# Mutating a minibinder against a VCBS repeat-containing protein

The target is a VCBS repeat-containing protein from Lachnospiraceae.

Target sequence: MKNTIFKSFKFTFSLMLTVMLCLSFSTITNAASVKDIPVKKTISADITGDGKADKILITTTMDDDFRVKKLKVTVNKKTAFSKNCTDSGINYITAKYAKMTNKNEFIQLMGIGDNDYIVFNQIYKYNNTSNLQI

Starting binder: QKSLEKELYKILKEILSQTSKTKDKQKVKFKFVNSKGTLVEIEFLSGETNDEAISKFAKKILKAL

Modelled complex:
Amino acid sequence: MKNTIFKSFKFTFSLMLTVMLCLSFSTITNAASVKDIPVKKTISADITGDGKADKILITTTMDDDFRVKKLKVTVNKKTAFSKNCTDSGINYITAKYAKMTNKNEFIQLMGIGDNDYIVFNQIYKYNNTSNLQI
Amino acid sequence: QKSLEKELYKILKEILSQTSKTKDKQKVKFKFVNSKGTLVEIEFLSGETNDEAISKFAKKILKAL
Repeated sequence: MKNTIFKSFKFTFSLMLTVMLCLSFSTITNAASVKDIPVKKTISADITGDGKADKILITTTMDDDFRVKKLKVTVNKKTAFSKNCTDSGINYITAKYAKMTNKNEFIQLMGIGDNDYIVFNQIYKYNNTSNLQI
Repeated sequence: QKSLEKELYKILKEILSQTSKTKDKQKVKFKFVNSKGTLVEIEFLSGETNDEAISKFAKKILKAL
């Protein structure tokens, strides 16, 4: 080493670089995005447009042949959407969350049958005063 | 606005990417209550989703929000 100034400068530079990287992450959170909503897993995302995260949960019930009977979407522990899928030939549900930078948010729901046939494909905007009823 | 229109275009392309892989034409419904409390329903066929059609769809949704 022989020079304490060089060790101090190197440590200070590394710390500043770390801080700059942390600050960079703040700009990513305001971008438009699309993400999957796993069935049976609660996610946190703003769906009401107020800038606060909401708890979003998608659940299904299945018949004896492992086809979807009922689909339910819950937002903050309240049922926002319910669909009877009995005899619709649906094997599973996929869902996506999408947001825009102007605080418009959407949920896409698809019912998928045999050979990846799409039985339904619907995109909704949540409304605080009404459910996502079809 | 053009920047929001491009933003929504990219979202719709990603959301609809799975439907573009099927050969069957599927109805895609977009249903929402706009800022004035009016129910809006916009529908198109997934098998006809070229870039121009998606851009027009994004423009229509954006104006109706």

All structures and binding effects here are computed predictions, not measurements.

## Trial 1: Ile15Asn + Gln26His + Leu65Ser

In the starting binder, our current lead until a variant beats it, Ile15 touches target Gln108, Gln26 touches target Ile118, and Leu65 touches target Asn104 and Lys125. Is there any predicted binding penalty from these mutations?

Yes, a large one, and no reliable pose emerges. Making two hydrophobic residues polar may undermine the interface or the fold, but no single mutation can be blamed.

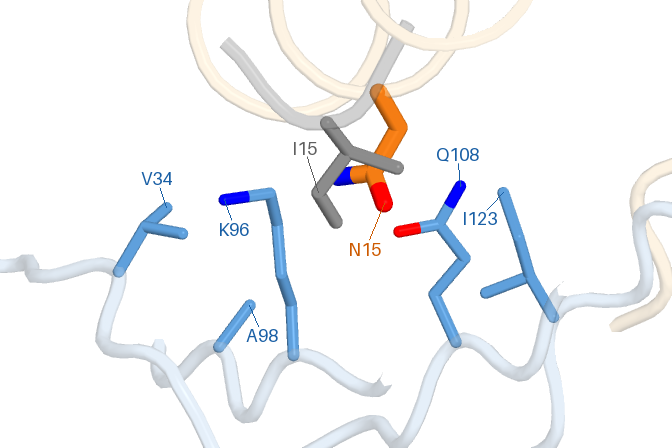
Ile15Asn near target Val34, Gln108 and Ile123, with the old side chain gray, the new one orange and target residues blue. Here and below, any dashes link polar atoms that lie close in one sampled model; the description keeps to bonds found in a majority of the models.

## Trial 2: Leu39Lys

Leu39, on the binder's second strand, has no lasting contact with the target. Does lysine here raise predicted binding?

It does, and this variant becomes the current lead. Lys39 makes no lasting contact either, but the pose shifts. Binder Gln18 moves from target Met110 to Lys96, and binder Gln26 gains target Tyr117 and a hydrogen bond to the Ile118 backbone. Binder Lys31 replaces Lys29 in pairing with target Asn121. The benefit appears indirect.

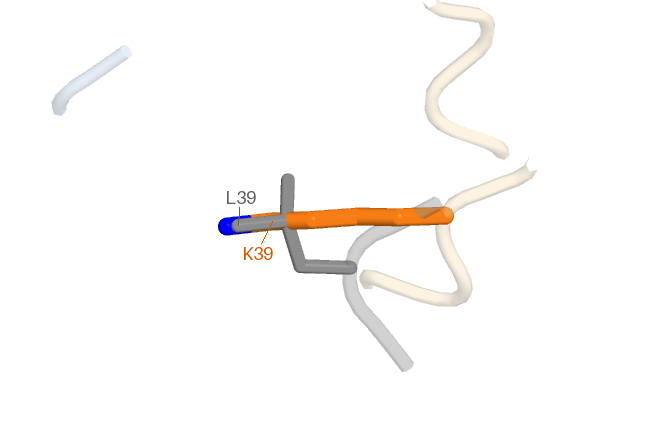
Leu39Lys, with no target residue close enough to draw.

## Trial 3: Glu7Asp + Gln26Met + Phe30Tyr

Binder Glu7 hydrogen-bonds to target Thr101, Gln26 to the target's Ile118 backbone, and Phe30 rests against target Asn121 and Ile123. Following these mutations, how does predicted binding compare with the current lead's?

It is far weaker, with no dependable pose. Methionine cannot reproduce glutamine's hydrogen bond, and tyrosine may bury a hydroxyl; either could contribute.

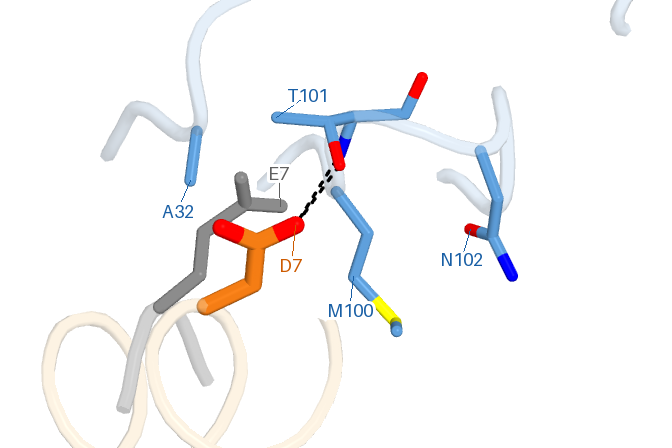
Glu7Asp beside target Ala32, Met100, Thr101 and Asn102.

## Trial 4: Ser35Lys

Binder Ser35, in a loop, touches target Asn127 and bonds to it through its backbone. Is the lysine variant predicted to be better, worse or tied?

Worse. Lys35 has no stable target contact, although binder Val33 picks up target Gln133. A small residue probably lets this loop sit closer.

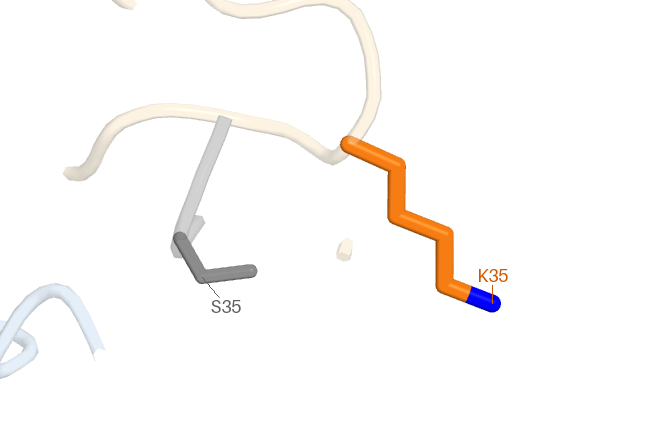
Ser35Lys, with no target residue within drawing range.

## Trial 5: Glu7Asp + Phe30Leu + Ser46Val

Binder Glu7 bonds to target Thr101, Phe30 meets target Asn121 and Ile123, and Ser46 only grazes target Ile118. Do these mutations carry any predicted penalty?

None, and no bonus either, so the current lead stays. All three replacements keep their predecessors' contacts. Asp7 is tolerated here, which points to the other mutations, or the combination, in trial 3.

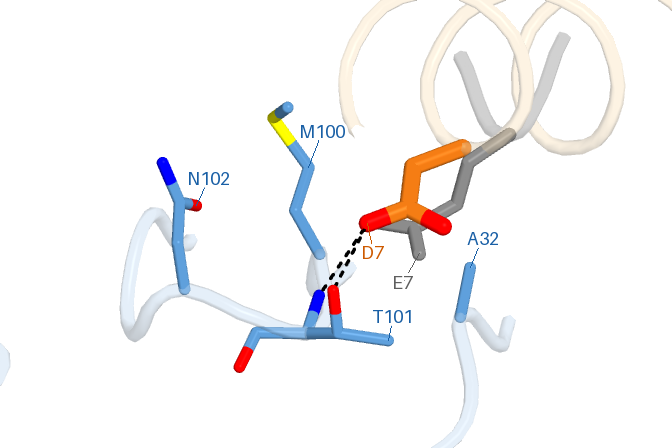
Glu7Asp with target Ala32, Met100, Thr101 and Asn102.

## Trial 6: Gln26Asn

Gln26, on the binder's first strand, lies against target Tyr117 and Ile118 and bonds to the latter's backbone. Does shortening it raise predicted binding?

It doesn't; it lowers it. Asn26 keeps the hydrogen bond and Tyr117 but no longer packs against Ile118. Glutamine's extra carbon apparently lets it bond and pack at once.

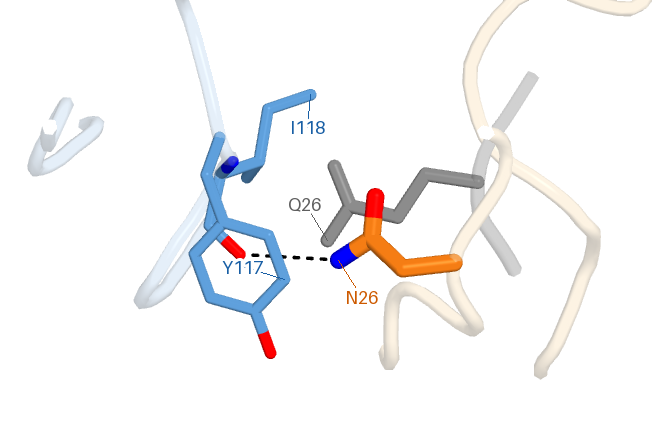
Gln26Asn beside target Tyr117 and Ile118.

## Trial 7: Glu14Asp + Ile15Met + Lys31Ala

In the binder's first helix, Glu14 touches target Val34 and Ile15 touches target Gln108; on the strand, Lys31 leans on target Gln122. How is this variant expected to compare with the current lead?

It is predicted to bind less well, even though Asp14 gains a salt bridge to target Lys96 and Met15 reaches target Ile123. Ala31 keeps its backbone pairing but loses Gln122. That loss, or methionine's flexibility, may outweigh the gains.

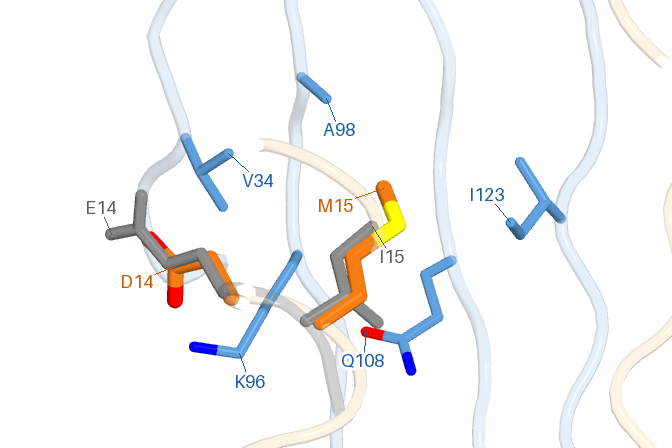
Ile15Met and Glu14Asp near target Val34, Lys96, Gln108 and Ile123.

## Trial 8: Glu7Tyr + Ile11Val + Phe32Trp

Binder Glu7 bonds to target Thr101, Ile11 contacts target Ala32, Val34 and Met100, and Phe32 contacts target Phe106, Ile123 and Lys125. Is the prediction better, worse or a tie?

Much worse, with no credible placement on the target. Two bulkier residues and a smaller one may spoil a close fit, though their effects cannot be separated.

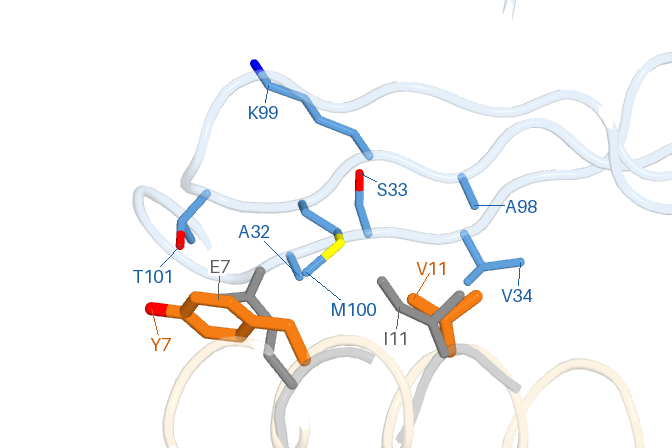
Glu7Tyr and Ile11Val near target Ala32, Val34, Met100 and Thr101.

## Trial 9: Thr22Tyr

Thr22, in the loop after the binder's first helix, touches only target Asp116. Is any binding penalty predicted from tyrosine?

None; it's a bonus, and the variant becomes the current lead. Tyr22 spreads over target Thr94, Met110, Ile112 and Ile118, while binder Lys23 gains backbone pairing with target Asp116 and contact with Tyr117. The ring probably covers a largely hydrophobic patch that threonine is too small to fill.

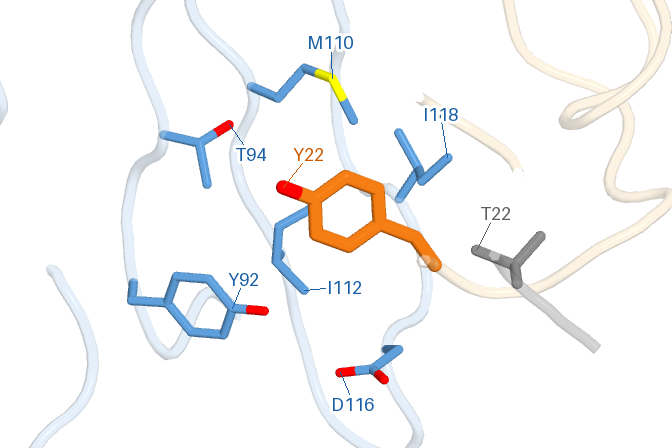
Thr22Tyr among target Thr94, Met110, Ile112, Asp116 and Ile118.

## Trial 10: Tyr22Ile

Binder Tyr22 now covers that patch, from target Thr94 to Ile118. Does isoleucine raise predicted binding?

No, it lowers it. Ile22 reaches only target Ile118, and binder Lys23 loses target Asp116 and Tyr117. Hydrophobicity alone seems insufficient without the ring's breadth.

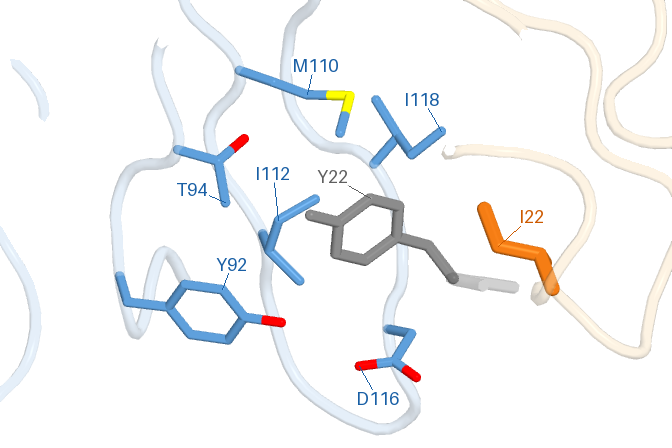
Tyr22Ile among target Thr94, Met110, Ile112 and Ile118.

## Trial 11: Ile11Met

Ile11, in the binder's first helix, sits against target Ala32 and Val34. With methionine there, how does modelled binding compare with the current lead's?

It is much weaker. Met11 contacts target Ala98 and Met100 instead, and farther along, binder Thr19 loses target Met110. The longer side chain may nudge the whole helix out of position.

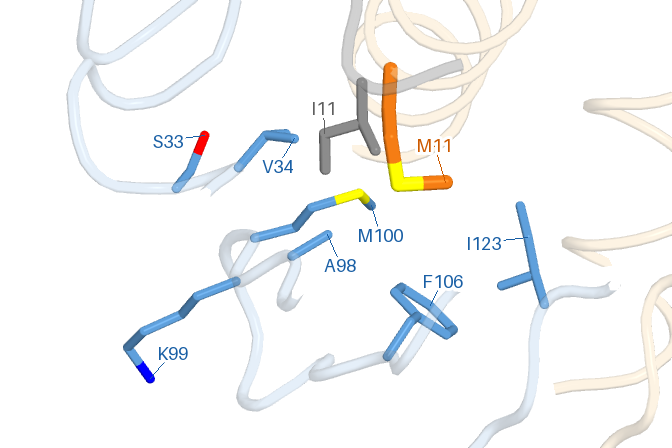
Ile11Met near target Val34, Ala98, Met100 and Phe106.

## Trial 12: Leu65Gly

Leu65, the binder's last residue, rests on target Phe106. Is the glycine variant predicted to be better, worse or tied?

Worse. Gly65 forms a backbone hydrogen bond to target Lys125 but leaves Phe106, and binder Ser35 loses its bond to target Asn127. An exposed hydrogen bond probably cannot repay the lost hydrophobic packing.

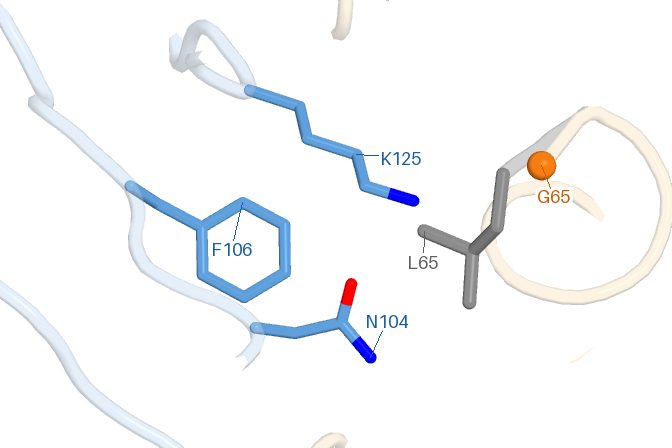
Leu65Gly near target Asn104, Phe106 and Lys125.

## Trial 13: Tyr22Val + Gln26Val + Phe32Trp

Binder Tyr22 covers the target's Met110 patch, Gln26 holds target Tyr117 and Ile118, and Phe32 meets target Phe106, Ile123 and Lys125. Is there any predicted penalty from changing all three?

Yes, a heavy one, and the pose shifts. Each valine touches only target Ile118, and Trp32 keeps only target Lys125. Trials 6 and 10 suggest that both shortenings hurt; tryptophan's share is unknown.

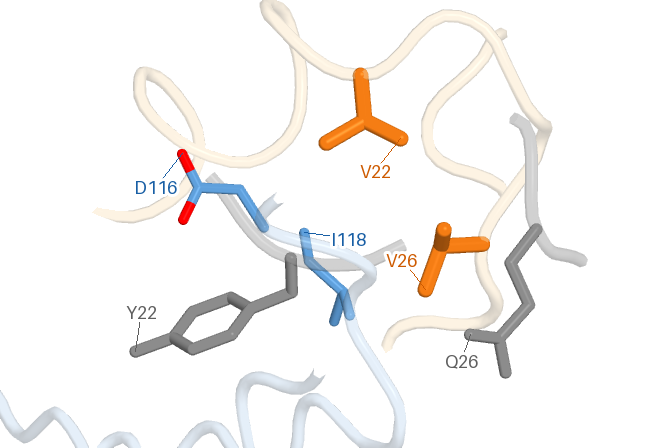
Tyr22Val and Gln26Val near target Asp116 and Ile118.

## Trial 14: Gln26Ile + Phe30Ile + Lys31Ile

Along the binder's first strand, Gln26 bonds to target Ile118, Phe30 touches target Gln108, Asn121 and Ile123, and Lys31 touches target Gln122. Do three isoleucines raise predicted binding?

They don't; they lower it sharply. Ile26 loses Ile118, Ile30 loses Gln108 and Ile31 loses Gln122, although backbone pairing at position 31 survives. Isoleucine suits strands in general, but seems to lack the reach and polar groups of the residues it replaces.

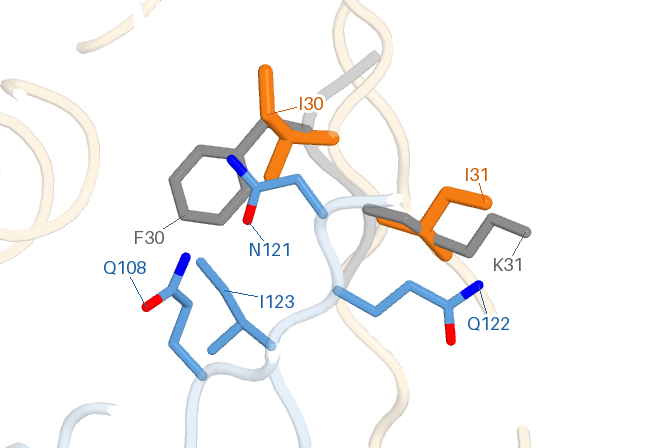
Lys31Ile and Phe30Ile beside target Gln108, Asn121, Gln122 and Ile123.

## Trial 15: Tyr22His + Lys31Gln + Phe32Met

Binder Tyr22 lies on target Thr94, Met110, Ile112 and Ile118, Lys31 on target Gln122, and Phe32 on target Phe106, Ile123 and Lys125. How does this variant's predicted binding compare with the current lead's?

It falls far below. His22 bonds to the target's Asp116 backbone and Gln31 to target Gln122, but His22 keeps only Ile118 of the patch and Met32 keeps only Ile123. New hydrogen bonds seem a poor exchange for broad aromatic packing.

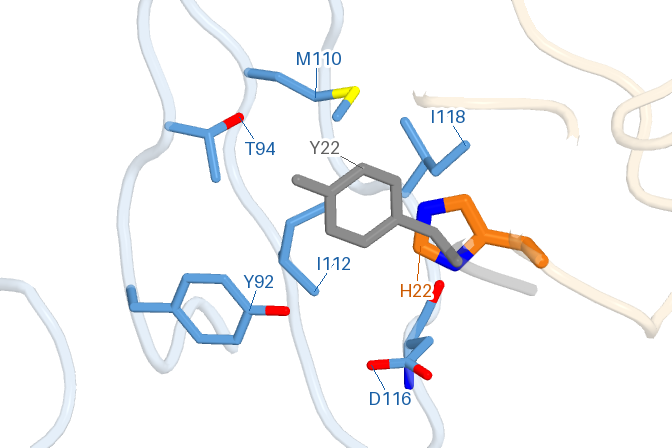
Tyr22His among target Met110, Ile112, Asp116 and Ile118.

## Trial 16: Gln18Ile

Gln18, late in the binder's first helix, touches and hydrogen-bonds to target Lys96. Is isoleucine predicted to be better, worse or tied?

Far worse. Ile18 still touches Lys96 but cannot accept its hydrogen bond, and binder Thr19 and Tyr22 lose target Met110 and Thr94, respectively. The polar link probably helps seat this end of the helix.

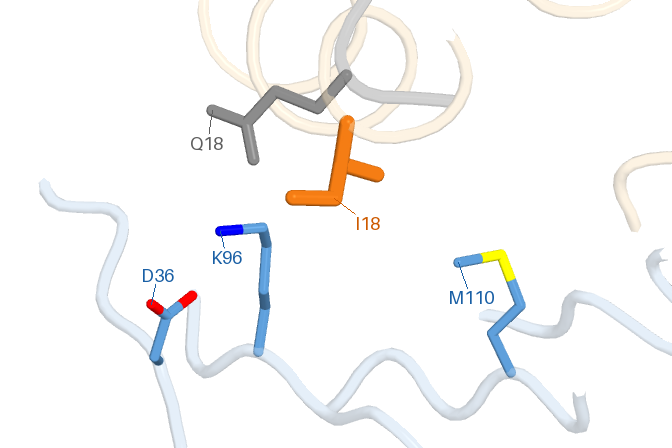
Gln18Ile near target Asp36, Lys96 and Met110.

## Trial 17: Leu8Lys + Lys23Tyr + Phe30Trp

Binder Leu8 contacts target Met100, Lys23 adjoins target Asp116 and Tyr117, and Phe30 meets target Gln108, Asn121 and Ile123. Is any penalty predicted from these mutations?

Yes, a severe one, and the pose becomes uncertain. A charge beside Met100 or an oversized ring at position 30 could be responsible, but neither is tested alone.

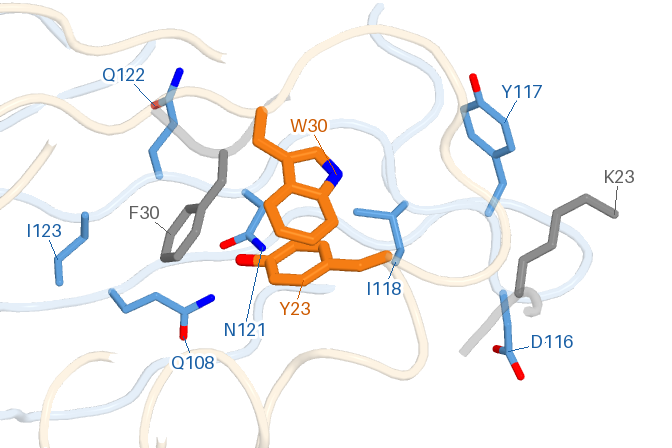
Lys23Tyr and Phe30Trp near target Gln108, Asp116, Tyr117 and Ile123.

## Trial 18: Glu7Gln + Lys23His + Ser46Asn

Binder Glu7 bonds to target Thr101, Lys23 pairs with target Asp116 and touches Tyr117, and Ser46 brushes target Ile118. Do these mutations raise predicted binding?

They do, and all three pass into the current lead. Gln7 preserves the bonds to Thr101, and Asn46 remains peripheral. His23 keeps lysine's contacts and adds a hydrogen bond to the target's Asn115 backbone. That bond is a plausible contributor, but the credit belongs to the set.

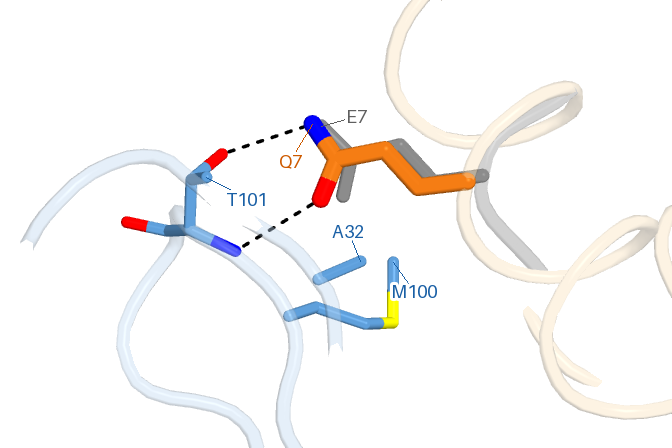
Glu7Gln beside target Ala32, Met100 and Thr101.

## Trial 19: Ile15Met + Thr19Ala + Lys31Ile

Binder Ile15, Thr19 and Lys31 touch target Gln108, Met110 and Gln122, respectively. After these mutations, how does predicted binding compare with the current lead's?

It is weaker, and the current lead stands. The replacements keep those contacts and Met15 adds target Ile123, but binder Phe30 loses target Gln108 and Gln122. Methionine may crowd that ring, though the contacts do not settle the cause.

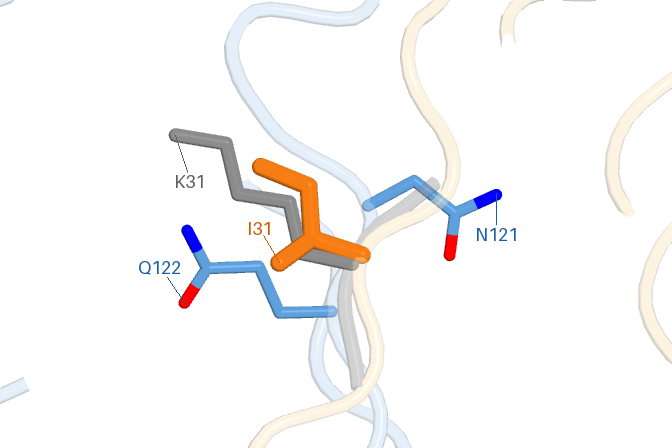
Lys31Ile beside target Asn121 and Gln122.

## The final design

The best design comes from trial 18 and carries Glu7Gln + Thr22Tyr + Lys23His + Leu39Lys + Ser46Asn. It is predicted to bind far better than the starting binder, with a confidently modelled interface.

Final sequence: QKSLEKQLYKILKEILSQTSKYHDKQKVKFKFVNSKGTKVEIEFLNGETNDEAISKFAKKILKAL

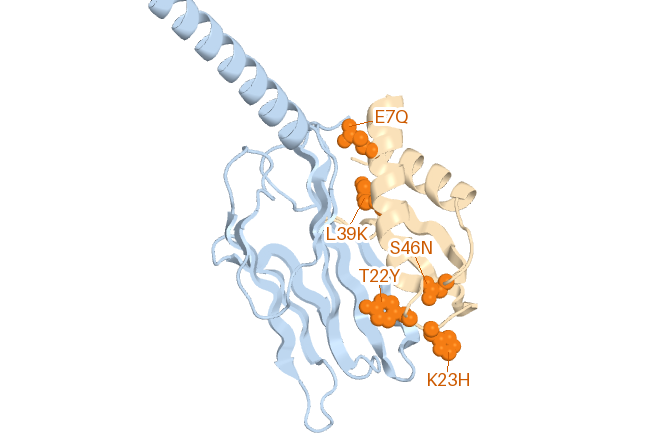
The final complex, with the target pale blue, the binder pale orange and the mutated side chains as orange spheres.

## What this target wants from a binder

Along the binder's first helix, the predictions favor hydrophobic packing between two polar anchors. Leu4 and Leu8 meet target Met100, Ile11 fits target Ala32 and Val34, and Ile15 meets target Gln108. At one end, position 7 bonds to target Thr101, as glutamine, glutamate and aspartate all can. At the other, Gln18 bonds to target Lys96.

In the binder's following loop, they favor tyrosine at 22 over target Met110, Ile112 and Ile118, with His23 bonding to the target's backbone. The binder's first strand pairs with target Asn121, Ile123 and Lys125, and does best with glutamine at 26, lysine at 31 and phenylalanine at 30 and 32, though Leu30 is tolerated in one combination. Binder Ser35 and Leu65 complete the interface at target Asn127 and Phe106, while Lys39 seems to help indirectly.

The predictions argue against shrinking binder positions 22, 26 or 65, lengthening 11 or 35, and removing the hydrogen-bonding group at 18. Bulkier rings at 30 or 32 also look risky, although they appear only alongside other mutations. Against this target, a new polar contact seems unlikely to pay if it costs existing packing.